# Side-chain swaps in a minibinder for a thioesterase-like protein

The target is a fluoroacetyl-CoA-specific thioesterase-like domain-containing protein from Acidobacteriota.

Target sequence: MKEIPLGTTGRHHLLVTPETAIDFIGDERARVLSTPHMIAFMEWAAREAIRPYLDENEDSLGTLVDIRHLAATPVGMSVEFTATVTEVKGRRVMFRVEARDEKELIGEGRHERFVADIPRLVAALAAKKAN

Starting binder sequence: DDDDEDRDMTVTIVRDDPDGTRHVIVIDYDAATDTVIVRYERIVGGVVLERYRFIAPRIVVGPLNTTTYRYLVRFLTGESFEGWTVTTRIN

In silico complex, binder last:
């Protein structure tokens, strides 16, 4: 694991489609981006932000999500997701995450990822199964 | 049912796996603001390995019914809905 600079930023762009939306009224014209999808793309932005600093045998795993979904975004609008590194303590990386549609901030919060050594994780899981 | 969305409620959705992993999802609904707080923990050997929390208007999460619970289980855990226990407490 290379040193991860504070302020390291990942971005992701999403056009909201029926697949990423939820329909509460039964009218396709009222479909809006669902909270689970908003969170998934925030997590994706964070994972990709730090990937260049990880060794080939490493990956990051989400350990904390603490966010607010502030506004609805209809199908056909775009959303920009950002994840910015705010703290690094050992293998724990904390992010500020935001989502903005074409009009406003629609989501914000914190996200934590743990950088795992995948061979070590696999060995620990195998040892647990053996007992 | 429209009546359930007129009252505060808590939905607890739990699965215990044979390997000792416990999954706990809690949805707290505030009828006055039409807002949910969703929490998820994955617990192995008494240790919380994942903790998710989000606060959102119900309209962007879904109606408080089995369709939404299936979706949240898939989203939060990657698992199918089979074997989960749903408990609803209305206040």
């Amino acid at each position: 694991m290379k040193e991860i600079p504070l302020g390291t930023t990942g971005r992701h762009h999403l056009l909201v489609t029926p697949e990423t939306a939820i329909d509460f009224i039964g009218d396709e014209r009222a479909r809006v981006l669902s909270t689970p999808h908003m969170i998934a793309f925030m997590e994706w932005a964070a994972r990709e932000a730090i990937r260049p600093y990880l060794d080939e045998n490493e990956d990051s795993l989400g350990t904390l999500v603490d966010i607010r979904h502030l506004a609805a975004t209809p199908v056909g609008m775009s959303v920009e997701f950002t994840a910015t590194v705010t703290e690094v303590k050992g293998r724990r990386v904390m992010f500020r995450v935001e989502a903005r549609d074409e009009k406003e901030l629609i989501g914000e919060g914190r996200h934590e990822r743990f950088v795992a050594d995948i061979p070590r994780l696999v060995a620990a899981l195998a040892a647990k199964k053996a007992n | 049912d429209d009546d359930d969305e007129d009252r505060d409620m808590t939905v607890t959705i739990v699965r215990d796996d044979p390997d000792g992993t416990r999954h706990v999802i809690v949805i707290d609904y505030d009828a006055a603001t039409d807002t949910v707080i969703v929490r998820y923990e994955r617990i192995v050997g008494g240790v919380v390995l994942e903790r998710y929390r989000f606060i959102a208007p119900r309209i962007v999460v879904g109606p408080l019914n089995t369709t939404t619970y299936r979706y949240l289980v898939r989203f939060l855990t990657g698992e199918s809905f089979e074997g989960w226990t749903v408990t609803t407490r209305i206040n």

Nothing here has been measured: every structure and every outcome is a computed prediction.

## Round 1: Phe75Thr

Phe75, in the binder's second helix, rests against target Pro36 and Ile39. Claim: Phe75Thr improves on the starting design. Agree or disagree?

Result: Disagree; predicted binding is far worse. The binder can no longer be placed reliably, perhaps because small, polar threonine cannot cover this hydrophobic patch. Phe75 stays.

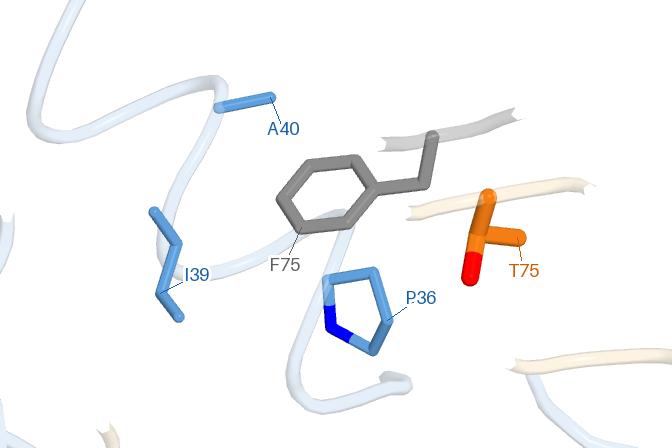
Phe75Thr beside target Pro36, Ile39 and Ala40, with the old side chain gray, the new one orange and the target's residues blue. Dashes in these pictures mark polar contacts in a single prediction; the text follows the consensus of the predictions, so the two can differ.

## Round 2: Tyr52Pro

Tyr52, on the binder's fourth strand, lies against target Glu43 and Val65 and hydrogen-bonds to the glutamate. Would Tyr52Pro lose grip on the target?

Result: Yes, its predicted grip loosens greatly, and the swap is dropped. No dependable binding arrangement emerges. Proline lacks a backbone NH and probably distorts this strand, which pairs with one in the target.

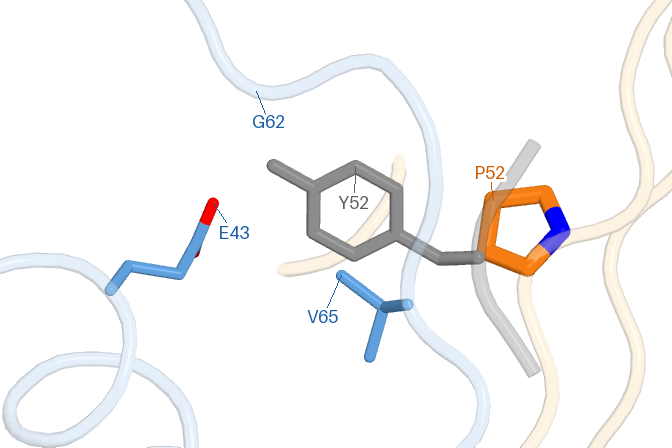
Tyr52Pro with target Glu43, Gly62 and Val65.

## Round 3: Ile90Val

Ile90, on the binder's fifth strand, makes no lasting contact with the target. Is it true, as a colleague thinks, that Ile90Val binds more poorly?

Result: No, predicted binding is comparable. Valine also stays clear of the target, so the lost methyl group seems to matter little. Ile90 is retained.

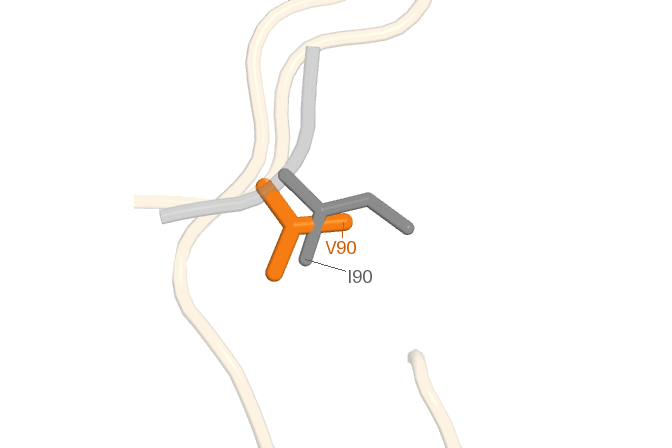
Ile90Val, with no target residue near enough to draw.

## Round 4: Leu76Phe

Leu76, in the binder's second helix, does not consistently touch the target. What would you expect Leu76Phe to do to binding, if anything?

Result: Probably strengthen it, and this becomes the best design so far. Phenylalanine makes no steady target contact either, so contacts do not explain the predicted gain. It may improve the binder's own packing beside Phe75.

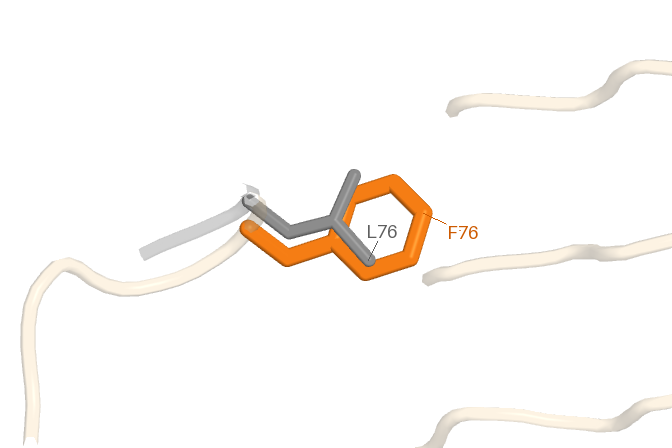
Leu76Phe, with no target residue close enough to show.

## Round 5: Val61Lys

Val61, in a binder loop, only grazes target Ile25 and Thr35. Claim: Val61Lys binds better than the best design so far. Agree or disagree?

Result: Disagree; it is predicted to bind far worse, with no trustworthy placement on the target. A long, charged side chain may suit these largely nonpolar surroundings poorly, or may reshape the loop. Val61 stays.

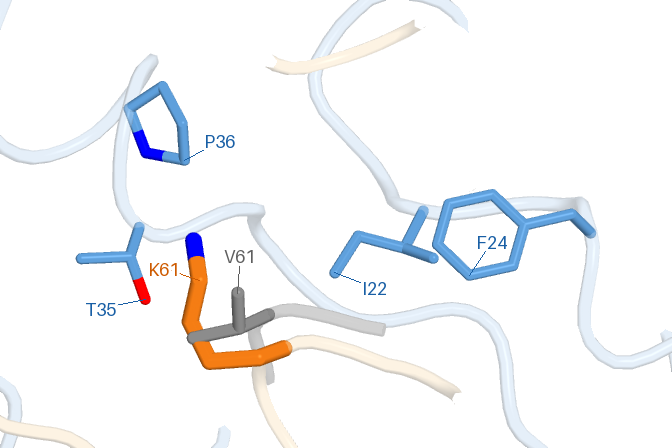
Val61Lys near target Ile22, Phe24, Thr35 and Pro36.

## Round 6: Ala56Asn

Ala56, on the binder's fourth strand, nestles against target Thr35 and His69. If Ala56Asn were made, would the binder lose grip?

Result: Yes, its modelled grip loosens sharply, and its position on the target becomes uncertain. The space probably fits a methyl group but not a larger, polar amide. The swap is discarded.

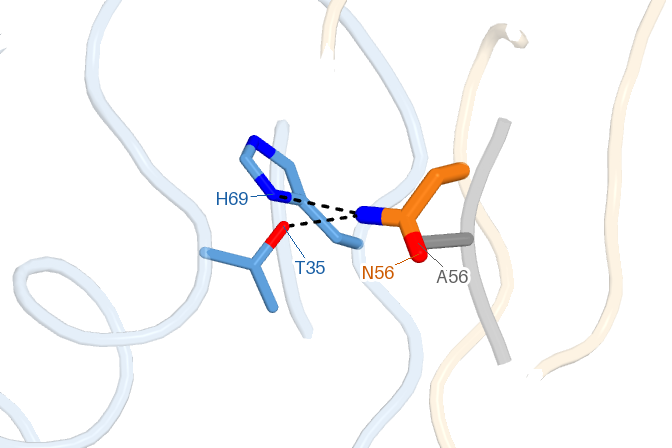
Ala56Asn with target Thr35 and His69.

## Round 7: Phe54Tyr

Phe54, on the same binder strand, presses against target Thr35, Ile39 and Ile67. A colleague thinks Phe54Tyr binds more poorly. Is that so?

Result: Yes, the prediction is far worse, so Phe54 stays. Tyrosine touches the same residues, and binder Thr21 even gains a hydrogen bond to target Lys128. The contacts leave the loss unexplained, though burying the added hydroxyl could be costly.

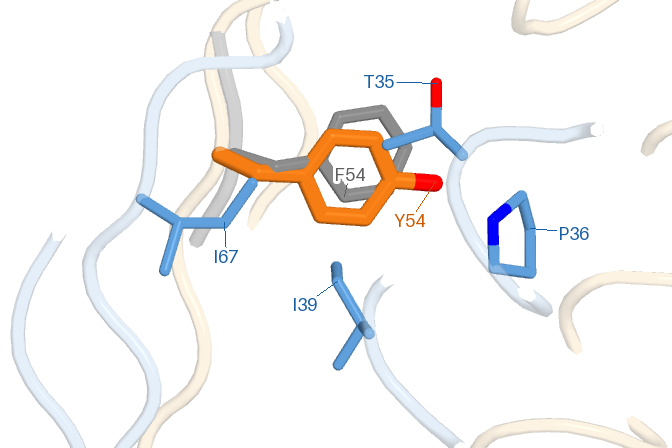
Phe54Tyr among target Thr35, Pro36, Ile39 and Ile67.

## Round 8: Tyr52Asn

Binder Tyr52 contacts target Val65 and hydrogen-bonds to target Glu43. How would you expect Tyr52Asn to affect binding, if at all?

Result: Probably weaken it, by a wide predicted margin, so the swap is dropped. Asparagine touches Val65 and hydrogen-bonds to its backbone, but loses Glu43. The new bond apparently cannot make up for less nonpolar surface and a weaker tendency to form strands.

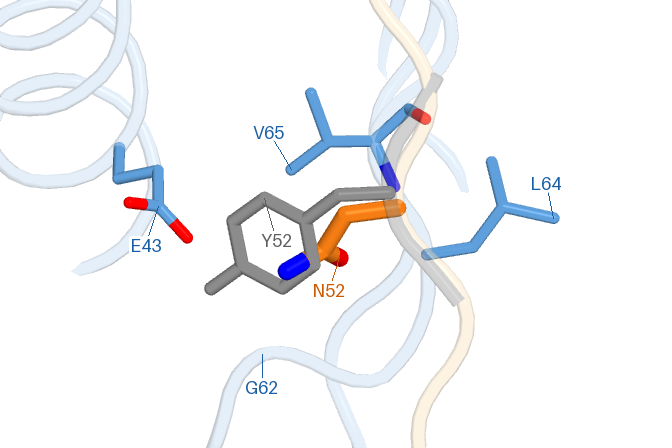
Tyr52Asn with target Glu43, Gly62, Leu64 and Val65.

## Round 9: Pro57Asn

Pro57, late in the binder's fourth strand, brushes target His69. Claim: Pro57Asn makes a better binder. Agree or disagree?

Result: Disagree; predicted binding is worse, and Pro57 stays. Asparagine touches His69 just as lightly, so the contacts offer no explanation. Proline's rigidity may help position the loop that follows.

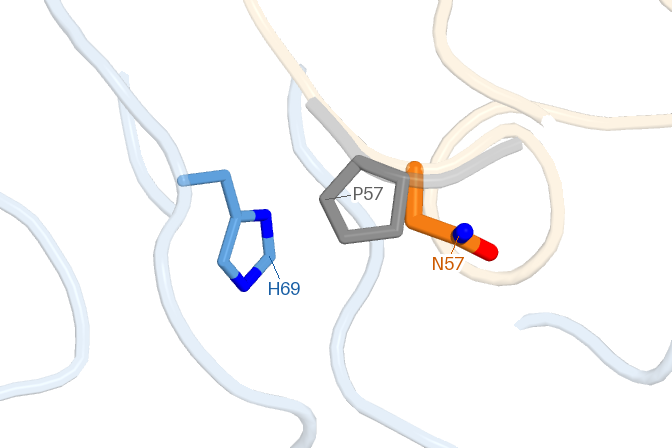
Pro57Asn beside target His69.

## Round 10: Ile55Leu

Ile55, on the binder's fourth strand, forms backbone hydrogen bonds with target Ile67 and His69 and leans on Arg68. Would Ile55Leu loosen the binder's grip?

Result: Yes, the computed grip is far weaker, and Ile55 stays. Leucine keeps the same bonds and the Arg68 contact, so nothing in the contacts accounts for so large a loss.

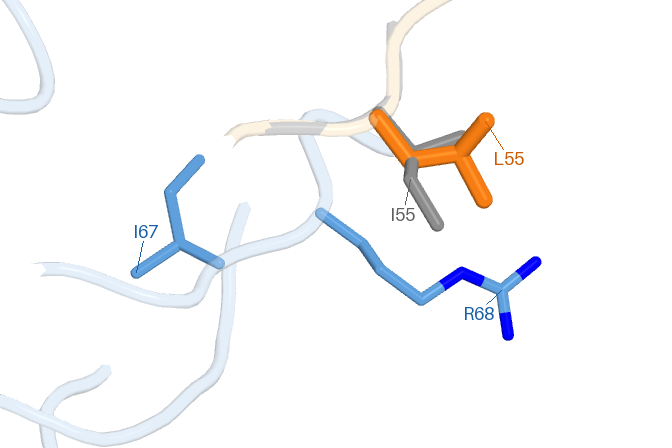
Ile55Leu with target Ile67 and Arg68.

## Round 11: Tyr52Ile

Binder Tyr52 sits against target Val65 and Glu43, hydrogen-bonding to the latter. Is a colleague correct that Tyr52Ile binds more poorly than the best design so far?

Result: No, it is predicted to bind more strongly, and it is carried forward with Leu76Phe. Isoleucine keeps Val65 and gives up Glu43, while binder Tyr71 gains packing against target Ser34. A hydrophobic, strand-favoring side chain seems to matter more here than the hydrogen bond.

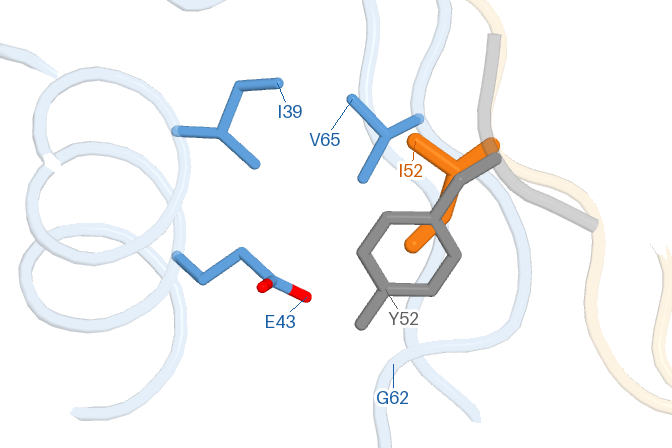
Tyr52Ile with target Ile39, Glu43, Gly62 and Val65.

## Round 12: Ile55Glu

Binder Ile55 lies along target Arg68, its backbone bonded to target Ile67 and His69. What, if anything, would you expect from Ile55Glu?

Result: Probably nothing; predicted binding is about the same, and Ile55 is kept. Glutamate preserves those contacts without forming a salt bridge to Arg68, and binder Glu50 now sits near the like-charged target Glu43. Since glutamate is tolerated and leucine is not, neither hydrophobicity nor branching alone explains this position.

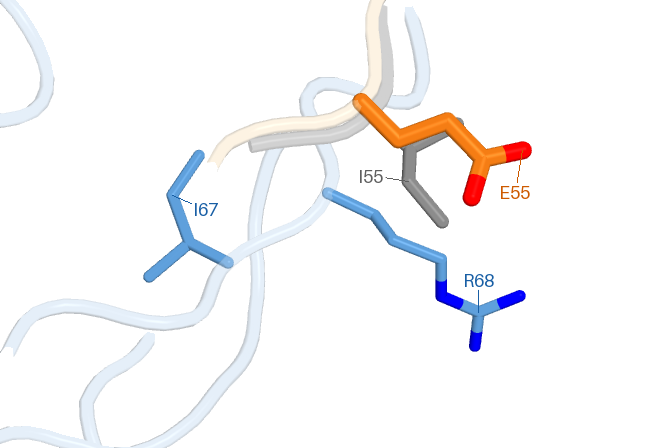
Ile55Glu beside target Ile67 and Arg68.

## Round 13: Val60Phe

Val60, in a binder loop, touches target His69 and Ala72, and its backbone hydrogen-bonds to both the backbone and side chain of target Thr35. Claim: Val60Phe binds better. Agree or disagree?

Result: Disagree; the two are about equal in the prediction, so Val60 stays. The ring adds target Val32 and Ala71, and binder Ala56 gains contact with Thr35, but the bond to Thr35's side chain is lost. These changes may cancel out.

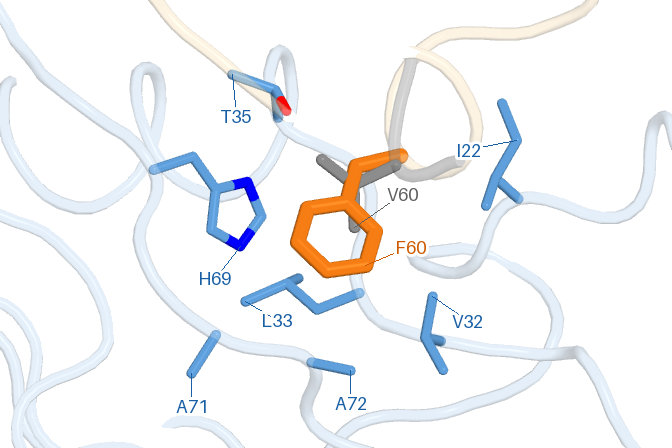
Val60Phe among target residues including Val32, Thr35, His69, Ala71 and Ala72.

## Round 14: Ile52Thr

Ile52, on the binder's fourth strand, rests on target Val65. If Ile52Thr were made, would the binder's hold slacken?

Result: Yes, its predicted hold weakens, and Ile52 remains. Threonine still touches Val65 and also branches next to the backbone, so its smaller size and polar hydroxyl are the likely causes.

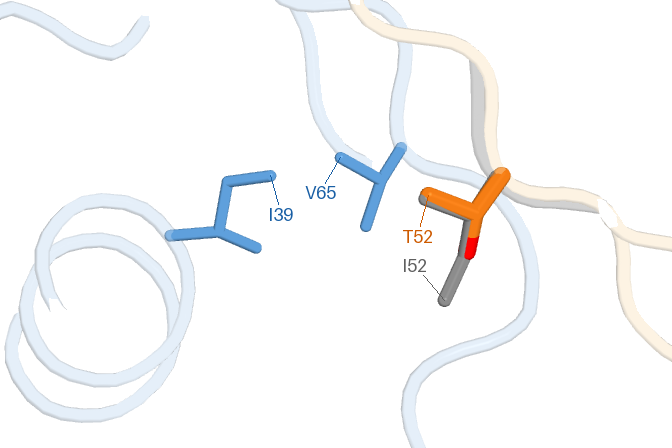
Ile52Thr with target Ile39 and Val65.

## Round 15: Glu50Arg

Glu50, on the binder's fourth strand, makes only glancing contact with target Gly62 and Thr63. A colleague suspects that Glu50Arg binds more poorly. Do you share that view?

Result: No, it is predicted to bind more strongly and becomes the best design so far. Arginine forms a salt bridge with target Glu43 and a hydrogen bond to Gly62's backbone, while binder Arg51 gains contact with target Leu64. Replacing a like charge near Glu43 with an opposite one probably explains the gain.

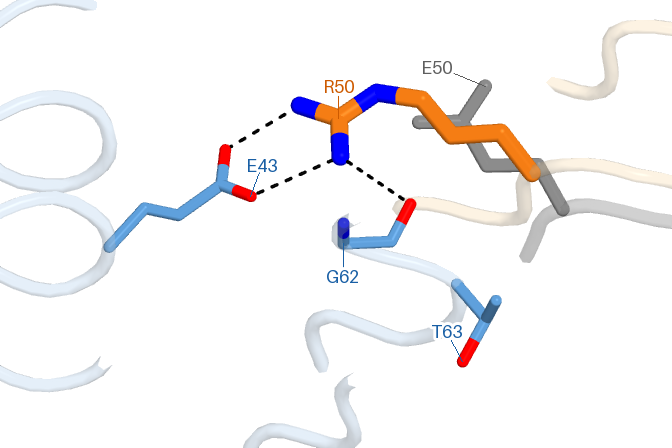
Glu50Arg with target Glu43, Gly62 and Thr63.

## Round 16: Arg53Tyr

Arg53, on the same binder strand, pairs its backbone with target Val65 and Ile67 and forms a salt bridge with target Asp66. What would you expect Arg53Tyr to do to binding?

Result: Probably nothing; the prediction is about level, and Arg53 stays. Tyrosine keeps the backbone bonds and lies against Asp66, suggesting that the salt bridge contributes little or that packing replaces it.

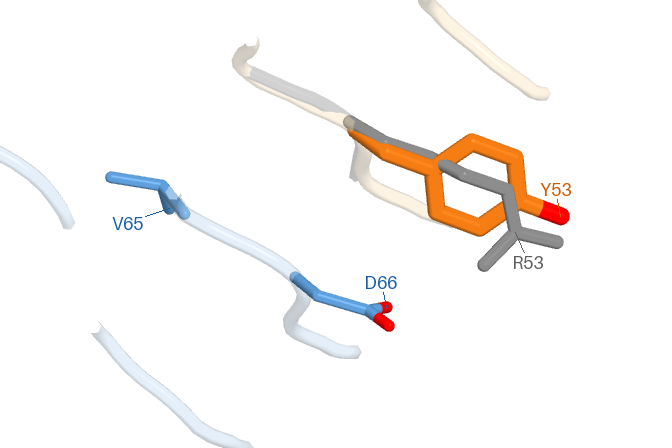
Arg53Tyr beside target Val65 and Asp66.

## Which design is best overall?

The best design carries Glu50Arg/Tyr52Ile/Leu76Phe. It is predicted to bind far better than the start, and its interface is modelled with confidence.

Final binder sequence: DDDDEDRDMTVTIVRDDPDGTRHVIVIDYDAATDTVIVRYERIVGGVVLRRIRFIAPRIVVGPLNTTTYRYLVRFFTGESFEGWTVTTRIN

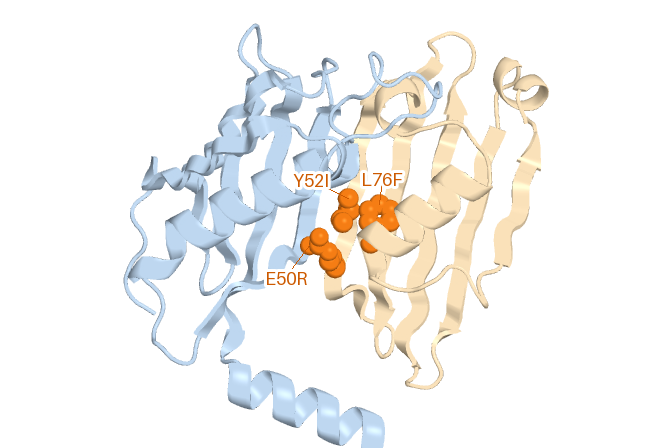
The whole final complex, with the target pale blue, the binder pale orange and the Glu50Arg/Tyr52Ile/Leu76Phe side chains as orange spheres.

## What does this target want from a binder?

The predictions favor a strand that pairs with the target's own, with binder residues 51, 53 and 55 making backbone hydrogen bonds to target Thr63, Val65, Ile67 and His69. Along that binder strand they favor positively charged Arg50 facing target Glu43, hydrophobic Ile52 on target Val65, and the nonpolar ring of Phe54 against target Thr35, Ile39 and Ile67, followed by small Ala56 and rigid Pro57.

Beyond the strand, the binder's loop meets target Thr35 through Val60, and target Phe24 through Ile59 and Pro63. Aromatic binder residues Tyr71 and Phe75 cover the target helix around Pro36, and phenylalanine is preferred to leucine at binder position 76 despite making no steady contact.

Binder positions 53, 55 and 60 accept tyrosine, glutamate and phenylalanine respectively, with no predicted gain. The predictions argue against proline or small polar residues at 52, an added hydroxyl at 54, leucine at 55, asparagine at 56 or 57, lysine at 61 and threonine at 75.